# Designing a nanobody against a putative Brochothrix acetyltransferase

The site on this putative acetyltransferase from Brochothrix posed a mixed chemical problem. Its helices offered hydrophobic side chains interspersed with lysines, while a neighboring loop was rich in aspartates. A binder had to cover the nonpolar surface without stranding the charges beside it.

All structures and binding effects described here were predicted by computer, and none is an experimental finding.

Target sequence: MHFIQVTTKEQLQEAFKIRFTVFVDEQGVDAAHELDDFDSLGSTAIHLIFVDNEKTIGAARLRFIDDCAKMERICVLAEYRKGGVGRLIMTGLENIARDKQMTFAKLHGQTQAEGFYNKLGYEKSSDIFFEEGIPHIEMKKTL

Starting nanobody: QVQLQESGGGLVQPGGSLRLSCAASGTIVGEHIMGWYRQAPGKERELVASISIDDVPLYAESVEGRFTISRDNVKNTLYLQMNSLKPEDTAMYYCRDNRHESWGQGTQVTVSS

In silico complex, binder last:
Amino acid sequence: MHFIQVTTKEQLQEAFKIRFTVFVDEQGVDAAHELDDFDSLGSTAIHLIFVDNEKTIGAARLRFIDDCAKMERICVLAEYRKGGVGRLIMTGLENIARDKQMTFAKLHGQTQAEGFYNKLGYEKSSDIFFEEGIPHIEMKKTL
Amino acid sequence: QVQLQESGGGLVQPGGSLRLSCAASGTIVGEHIMGWYRQAPGKERELVASISIDDVPLYAESVEGRFTISRDNVKNTLYLQMNSLKPEDTAMYYCRDNRHESWGQGTQVTVSS
Repeated sequence: MHFIQVTTKEQLQEAFKIRFTVFVDEQGVDAAHELDDFDSLGSTAIHLIFVDNEKTIGAARLRFIDDCAKMERICVLAEYRKGGVGRLIMTGLENIARDKQMTFAKLHGQTQAEGFYNKLGYEKSSDIFFEEGIPHIEMKKTL
Repeated sequence: QVQLQESGGGLVQPGGSLRLSCAASGTIVGEHIMGWYRQAPGKERELVASISIDDVPLYAESVEGRFTISRDNVKNTLYLQMNSLKPEDTAMYYCRDNRHESWGQGTQVTVSS
């Protein structure tokens, strides 16, 4: 299992397919809201796919705002969510952020995932808010 | 002000083809994520196809291999080529400019014998 930083149109399409499977088809996010202006090869965002045995099983997106890495669109196909894949993804994202000399990482986590992010050293930094009708909290970690 | 005008819908037999067009003004179709969506009676609006500013397409599984999204930046027009049409493709089809969150009025596609 390993990360690939997206640099090609084919890899970007793989990331989009994973995100639509998880966020739109499974979670019911409005398809018209899933993609935004950061979803291009020319944007300042870094897109990533997580690959197991040549199969794309996960995706994520990083944005950099001052010295903070904003981790977005973190998703894994349902059949691959066991066996610590989430931890591997978060460790990989944090390493990329550290290589970019970021001081902090933050994310908008769904409230049911708070415990997972707590175990990785993230701490709640907001009240509950709603994105796409799903309750979220901001969580932050010093890198 | 963004205006999107769909055309090219109609009544067609199963296995037939249609090409939908979305003429845009107040926006540049080559500079934003654009998409085609559809809504059948009694169902929620669903994605049919989108195209990124890098020309990366994304298709619903039910239409992949049969439909092709494209755009002509000179004419400022988004297209949807629909081949091998099936009765389940019957719906109102809408064009969307993702950046401006704008929708067209829709064009009806009806696939019936």

Residues are numbered sequentially along each chain, without an antibody numbering scheme. Every mutation was in the binder.

## Leu58Phe and Arg96Ile

Leu58 in CDR2 lay against the target's Phe16, Lys17 and Phe20, while Arg96 in CDR3 touched target Ala32 and hydrogen-bonded to its backbone. With Leu58Phe and Arg96Ile, predicted affinity fell far below that of the starting design.

The variant could not be placed reliably on the target. Isoleucine cannot donate a side-chain hydrogen bond, and phenylalanine may have been too bulky, but the effects could not be separated.

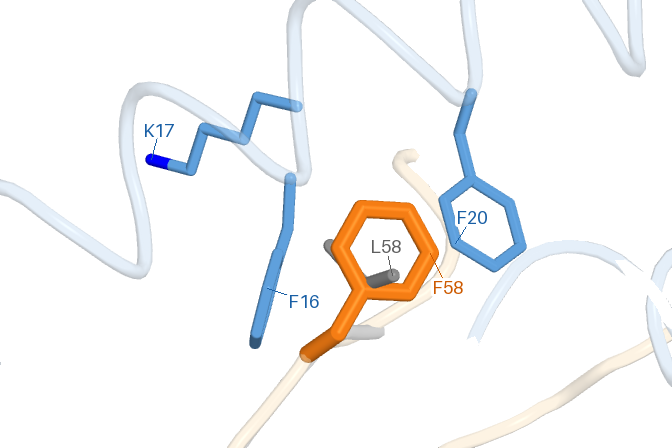
Leu58Phe beside target Phe16, Lys17 and Phe20, with the old side chain gray, the new one orange and target residues blue. Each close-up shows one of several predicted models, with close polar atoms joined by dashes; the text counts only contacts that most of the models share.

## Arg96Lys and Arg99Tyr

Near Arg96 and its bond to target Ala32, the binder's Arg99 formed a salt bridge with target Asp37. The model suggested that Arg96Lys with Arg99Tyr hindered recognition.

Lys96 preserved the Ala32 contacts, and binder Asn98 gained a bond to that same backbone. Tyr99 merely rested against Asp37, making the lost charge pair the likelier cost.

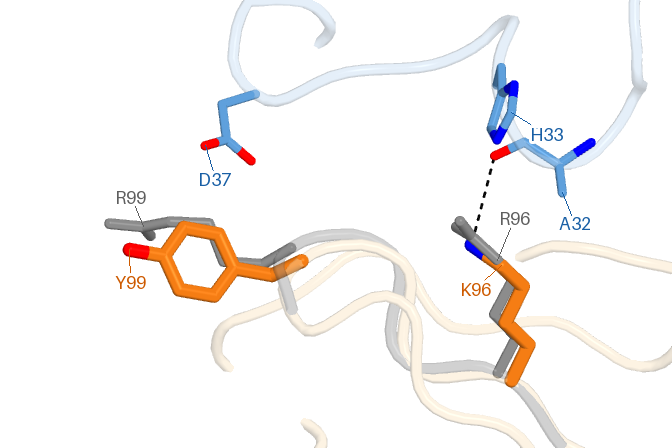
Arg96Lys and Arg99Tyr with target Ala32, His33 and Asp37.

## Ile53Gly and Asn98Met

Ile53 in CDR2 touched target Ser40, and Asn98 in CDR3 hydrogen-bonded to the backbone of target Leu35. Versus the best design so far, Ile53Gly with Asn98Met was predicted to bind far worse.

Gly53 made no lasting contact. Met98 traded the hydrogen bond for contact with target Ala32, which the binder's Trp103 no longer reached. Lost bonding and a floppier CDR2 may both have contributed.

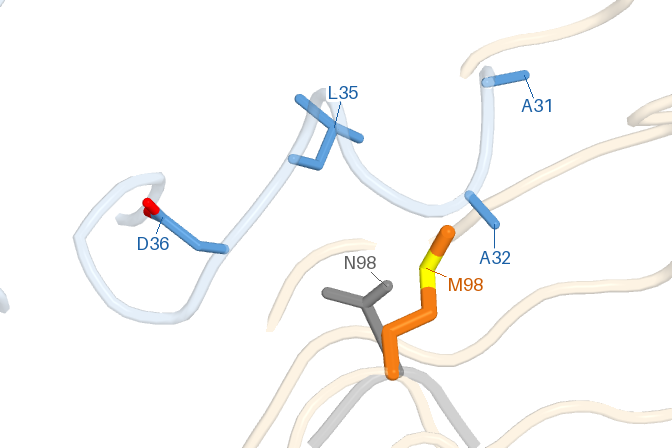
Asn98Met with target Ala31, Ala32, Leu35 and Asp36.

## Ile53Met and Asn98Ser

The same positions, facing target Ser40 and Leu35, next received Ile53Met and Asn98Ser. Computed affinity decreased relative to the best design so far.

Met53 reached target Asp37 as well as Ser40, but Ser98 only grazed the surface, perhaps too short to bond with Leu35. The binder's Glu101 gained a hydrogen bond to target His33, while its Glu64 lost a salt bridge to Lys17.

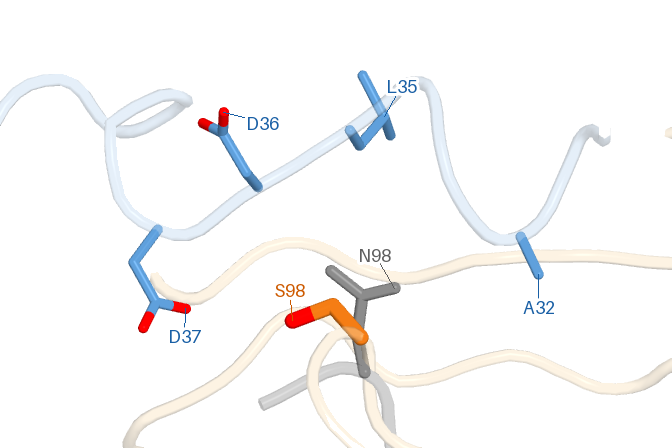
Asn98Ser with target Ala32, Leu35, Asp36 and Asp37.

## Ile28Asp and Val56Ile

Ile28 in CDR1 had no regular partner, whereas Val56 in CDR2 sat against the target's helical Lys9, Gln13 and Phe16. Modelling suggested that Ile28Asp with Val56Ile enhanced recognition, and both were carried forward.

Ile56 kept those contacts and added target Leu12, so its extra carbon plausibly filled nonpolar space. Asp28 stayed off the interface, though an indirect contribution remained possible.

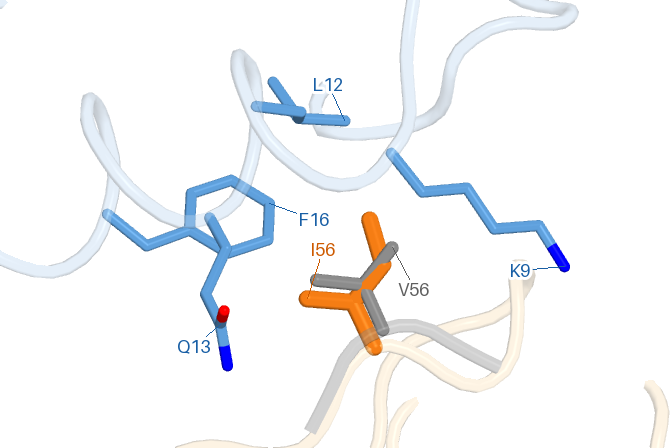
Val56Ile with target Lys9, Leu12, Gln13 and Phe16.

## Gly30Ser, Asp54Glu and Pro57Val

Gly30 in CDR1 had no steady contact. In CDR2, Asp54 touched target Ser40 and Leu41 and hydrogen-bonded to the Leu41 backbone, while the main chains of Asp54 and Pro57 bonded to target Lys9 and Gln13, respectively. Against the best design so far, this triple variant was expected to bind worse.

Ser30 remained uninvolved, the bonds survived, and Glu54 added one to the target's Gly42 backbone. Binder Ile33 lost touch with target Asp36, but the contacts offered no clear explanation.

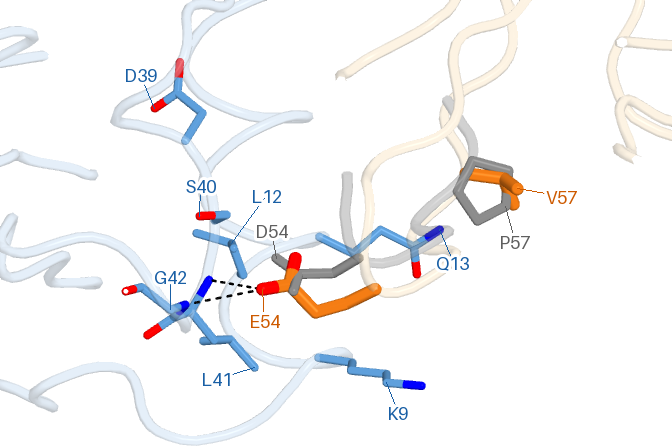
Asp54Glu and Pro57Val with target Lys9, Leu12, Gln13 and Asp39 through Gly42.

## Ile53Thr and Leu58Tyr

By now Ile53 only brushed target Ser40, and Leu58 contacted target Lys17 and Phe20. Ile53Thr with Leu58Tyr sharply lowered predicted affinity.

Thr53 hydrogen-bonded to Ser40, Tyr58 added target Phe16, and further contacts formed along the acidic loop. However, binder Ile56 lost Phe16 and Asp54 lost its bond to target Lys9. The ring may have pushed CDR2 out of position.

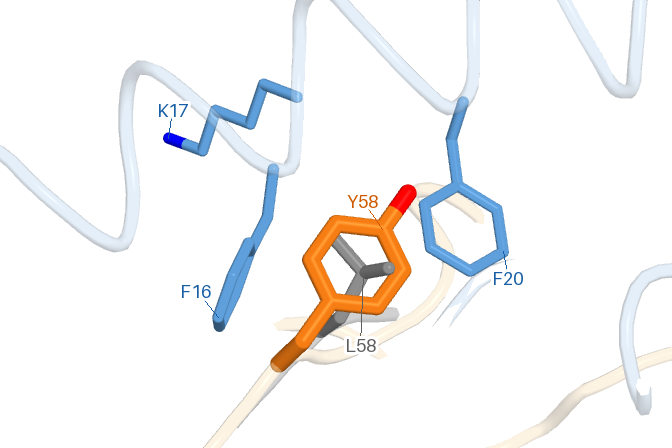
Leu58Tyr with target Phe16, Lys17 and Phe20.

## Ile33Leu, Ile56Thr and Leu58His

Ile33 in CDR1 touched target Leu35 and Asp36, while Ile56 and Leu58 covered the helix from Lys9 to Phe20. The model indicated that Ile33Leu, Ile56Thr and Leu58His together greatly hindered recognition.

Leu33 kept its partners and added a main-chain bond to target Asp37. His58 reached target Phe16, but Thr56 lost both Gln13 and Phe16. More polar side chains probably suited this hydrophobic face poorly.

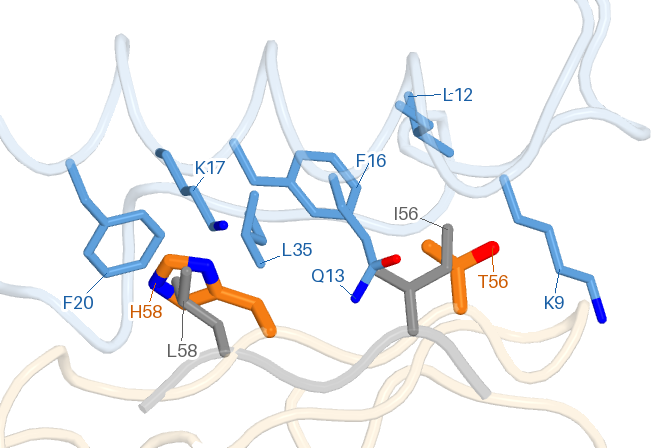
Ile56Thr and Leu58His with target residues including Leu12, Phe16 and Phe20.

## Asp54Tyr and Pro57Leu

Asp54 linked target Lys9 and Leu41, and Pro57's backbone bonded to target Gln13. Compared with the best design so far, Asp54Tyr with Pro57Leu was predicted to bind much worse.

No dependable binding geometry emerged. A large ring may not have fitted where the small carboxylate had been, although Leu57 could have shared the blame.

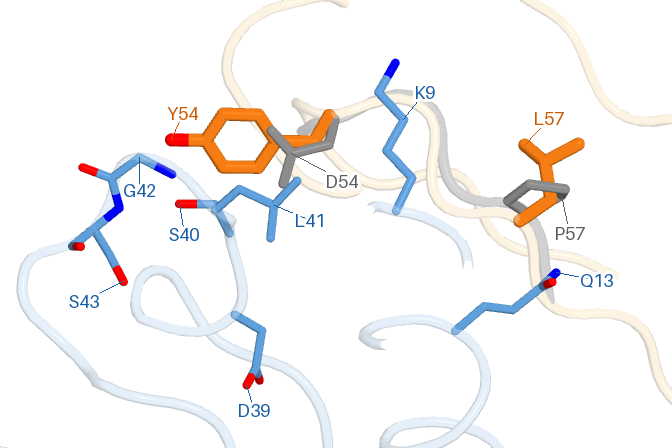
Asp54Tyr and Pro57Leu, laid onto the earlier design's pose, near target Lys9, Gln13 and Asp39 through Ser43.

## Asp54Asn and Asn98Trp

Asp54 and Asn98 bonded to the target loop's backbone at Leu41 and Leu35, respectively. With Asp54Asn and Asn98Trp, computed affinity dropped steeply.

The model settled on no convincing complex. Asparagine removed a negative charge near target Lys9, and tryptophan put bulk in place of a compact amide. Either could have been responsible.

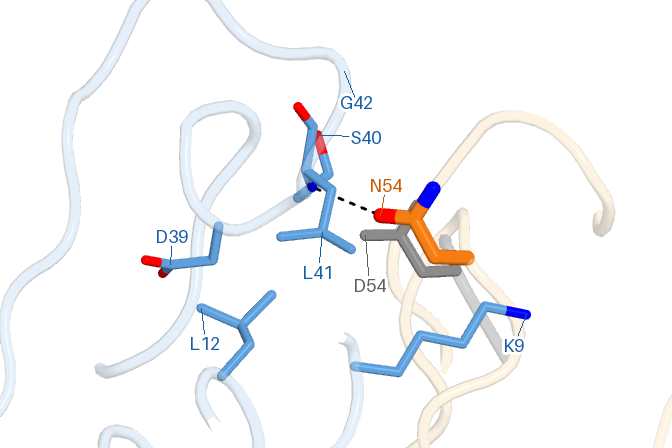
Asp54Asn with target Lys9, Leu12 and Asp39 through Gly42.

## Glu31Lys, Ile53Val and Pro57Thr

Glu31 in CDR1 had no stable partner, Ile53 skimmed target Ser40, and Pro57 bonded through its backbone to target Gln13. The model suggested that Glu31Lys, Ile53Val and Pro57Thr improved recognition, so all three were kept.

The new residues behaved like the old, and binder Leu58 lost contact with target Lys17, leaving the gain unexplained by contacts. Lys31 might have complemented the acidic loop from a distance.

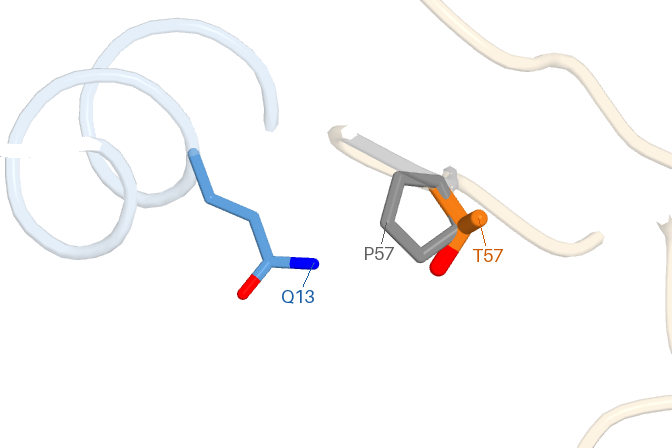
Pro57Thr with target Gln13.

## His32Asn and Ser52Thr

Neither His32 in CDR1 nor Ser52 in CDR2 consistently touched the target. Versus the best design so far, His32Asn with Ser52Thr was predicted to bind better, and both were retained.

Asn32 remained out of contact, while Thr52 lightly met target Phe16, Leu35 and Asp39. Its added methyl may have filled a small gap, though neither mutation was tested alone.

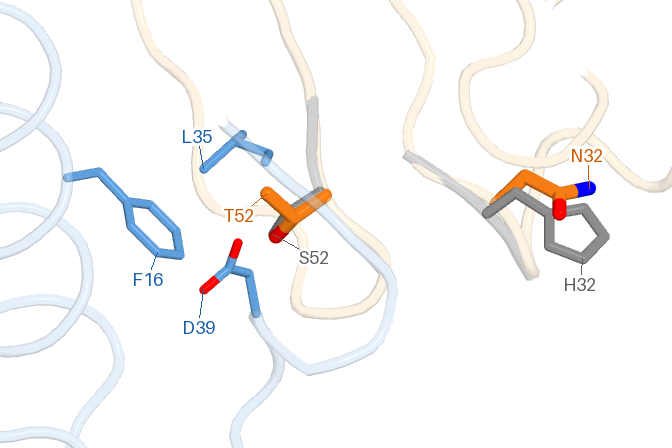
Ser52Thr and His32Asn with target Phe16, Leu35 and Asp39.

## Thr52Ile, Ile56Thr and Asn98Thr

Thr52 grazed the target, Ile56 covered its helix, and Asn98 bonded to its Leu35 backbone. Thr52Ile, Ile56Thr and Asn98Thr together greatly reduced predicted affinity.

Ile52 pressed against target Phe16 and Ser40, and binder Glu64 paired with Lys17 again. But Thr56 lost target Lys9 and Thr98 lost the hydrogen bond, losses that probably outweighed the gains.

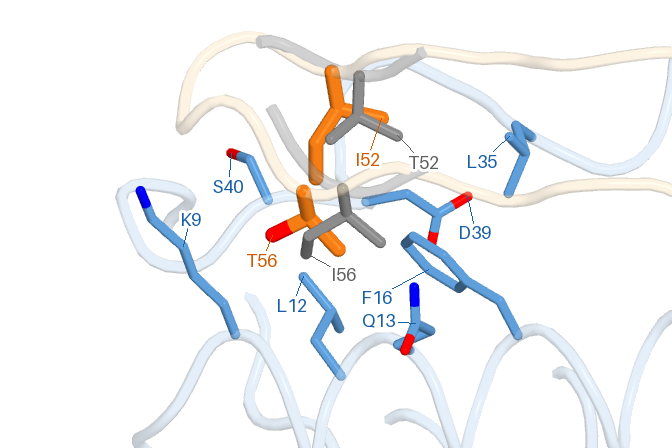
Ile56Thr and Thr52Ile with target Lys9, Leu12, Gln13, Phe16, Leu35, Asp39 and Ser40.

## Ile56Tyr and Arg96Ser

Ile56 spanned target Lys9, Leu12, Gln13 and Phe16, while Arg96 held target Ala32. Modelling indicated that Ile56Tyr with Arg96Ser severely hindered recognition.

Tyr56 retained only Gln13 and Phe16, and Ser96 lost contact. Despite new contacts with the target loop, framework Tyr37 left Ala32, framework Leu47 left Phe20, and Asp54 lost its Lys9 bond, suggesting that the whole binder had shifted.

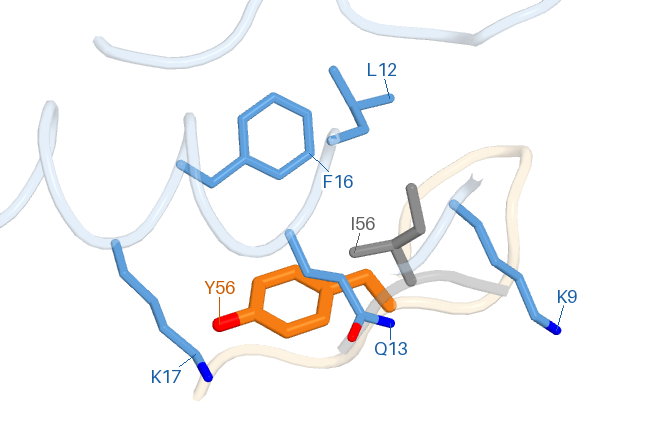
Ile56Tyr with target Lys9, Leu12, Gln13, Phe16 and Lys17.

## Asp54Phe and Arg99His

Asp54 sat against target Lys9, Ser40 and Leu41, and Arg99 paired with target Asp37. Relative to the best design so far, Asp54Phe with Arg99His was expected to bind far worse.

Its placement on the target was uncertain. Phenylalanine cannot form side-chain hydrogen bonds and histidine is mostly neutral, so both polar anchors were probably compromised.

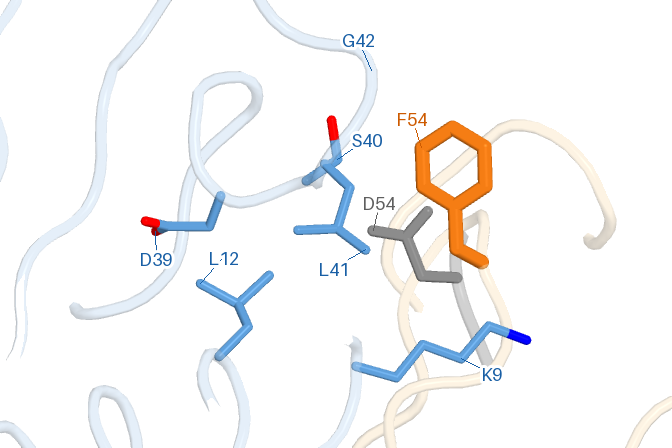
Asp54Phe with target Lys9, Leu12 and Asp39 through Gly42.

## What this target wanted from a binder

The best design combined Ile28Asp, Glu31Lys, His32Asn, Ser52Thr, Ile53Val, Val56Ile and Pro57Thr. It was predicted to bind far better than the start, with a confidently modelled interface.

Final sequence: QVQLQESGGGLVQPGGSLRLSCAASGTDVGKNIMGWYRQAPGKERELVASITVDDITLYAESVEGRFTISRDNVKNTLYLQMNSLKPEDTAMYYCRDNRHESWGQGTQVTVSS

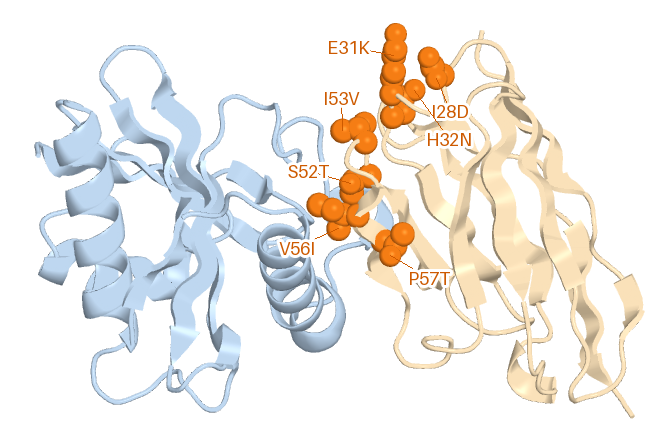
The final complex, with the target pale blue, the binder pale orange and side chains that differ from the start as orange spheres.

On the target's Leu12, Phe16 and Phe20 face, the predictions favored aliphatic side chains: the binder's Ile56 and Leu58, supported by Leu47. Binder Ile33 covered target Leu35 and Asp36, while Tyr37 and Trp103 met target Ala32. Position 57 bonded to target Gln13 through its backbone, with either proline or threonine.

Elsewhere the predictions favored specific polar partners: binder Asp54 between target Lys9 and Leu41, a long donor such as Arg96 for the Ala32 backbone, Asn98 for the Leu35 backbone, and positive Arg99 for Asp37. Every variant that replaced one of these fared worse, as did those with rings at 54, 56 or 58 or threonine at 56. Because mutations always came in groups, these preferences remained inferences. Overall, the predictions favored keeping the anchors and making modest changes around them, and argued against gaining contacts at their expense.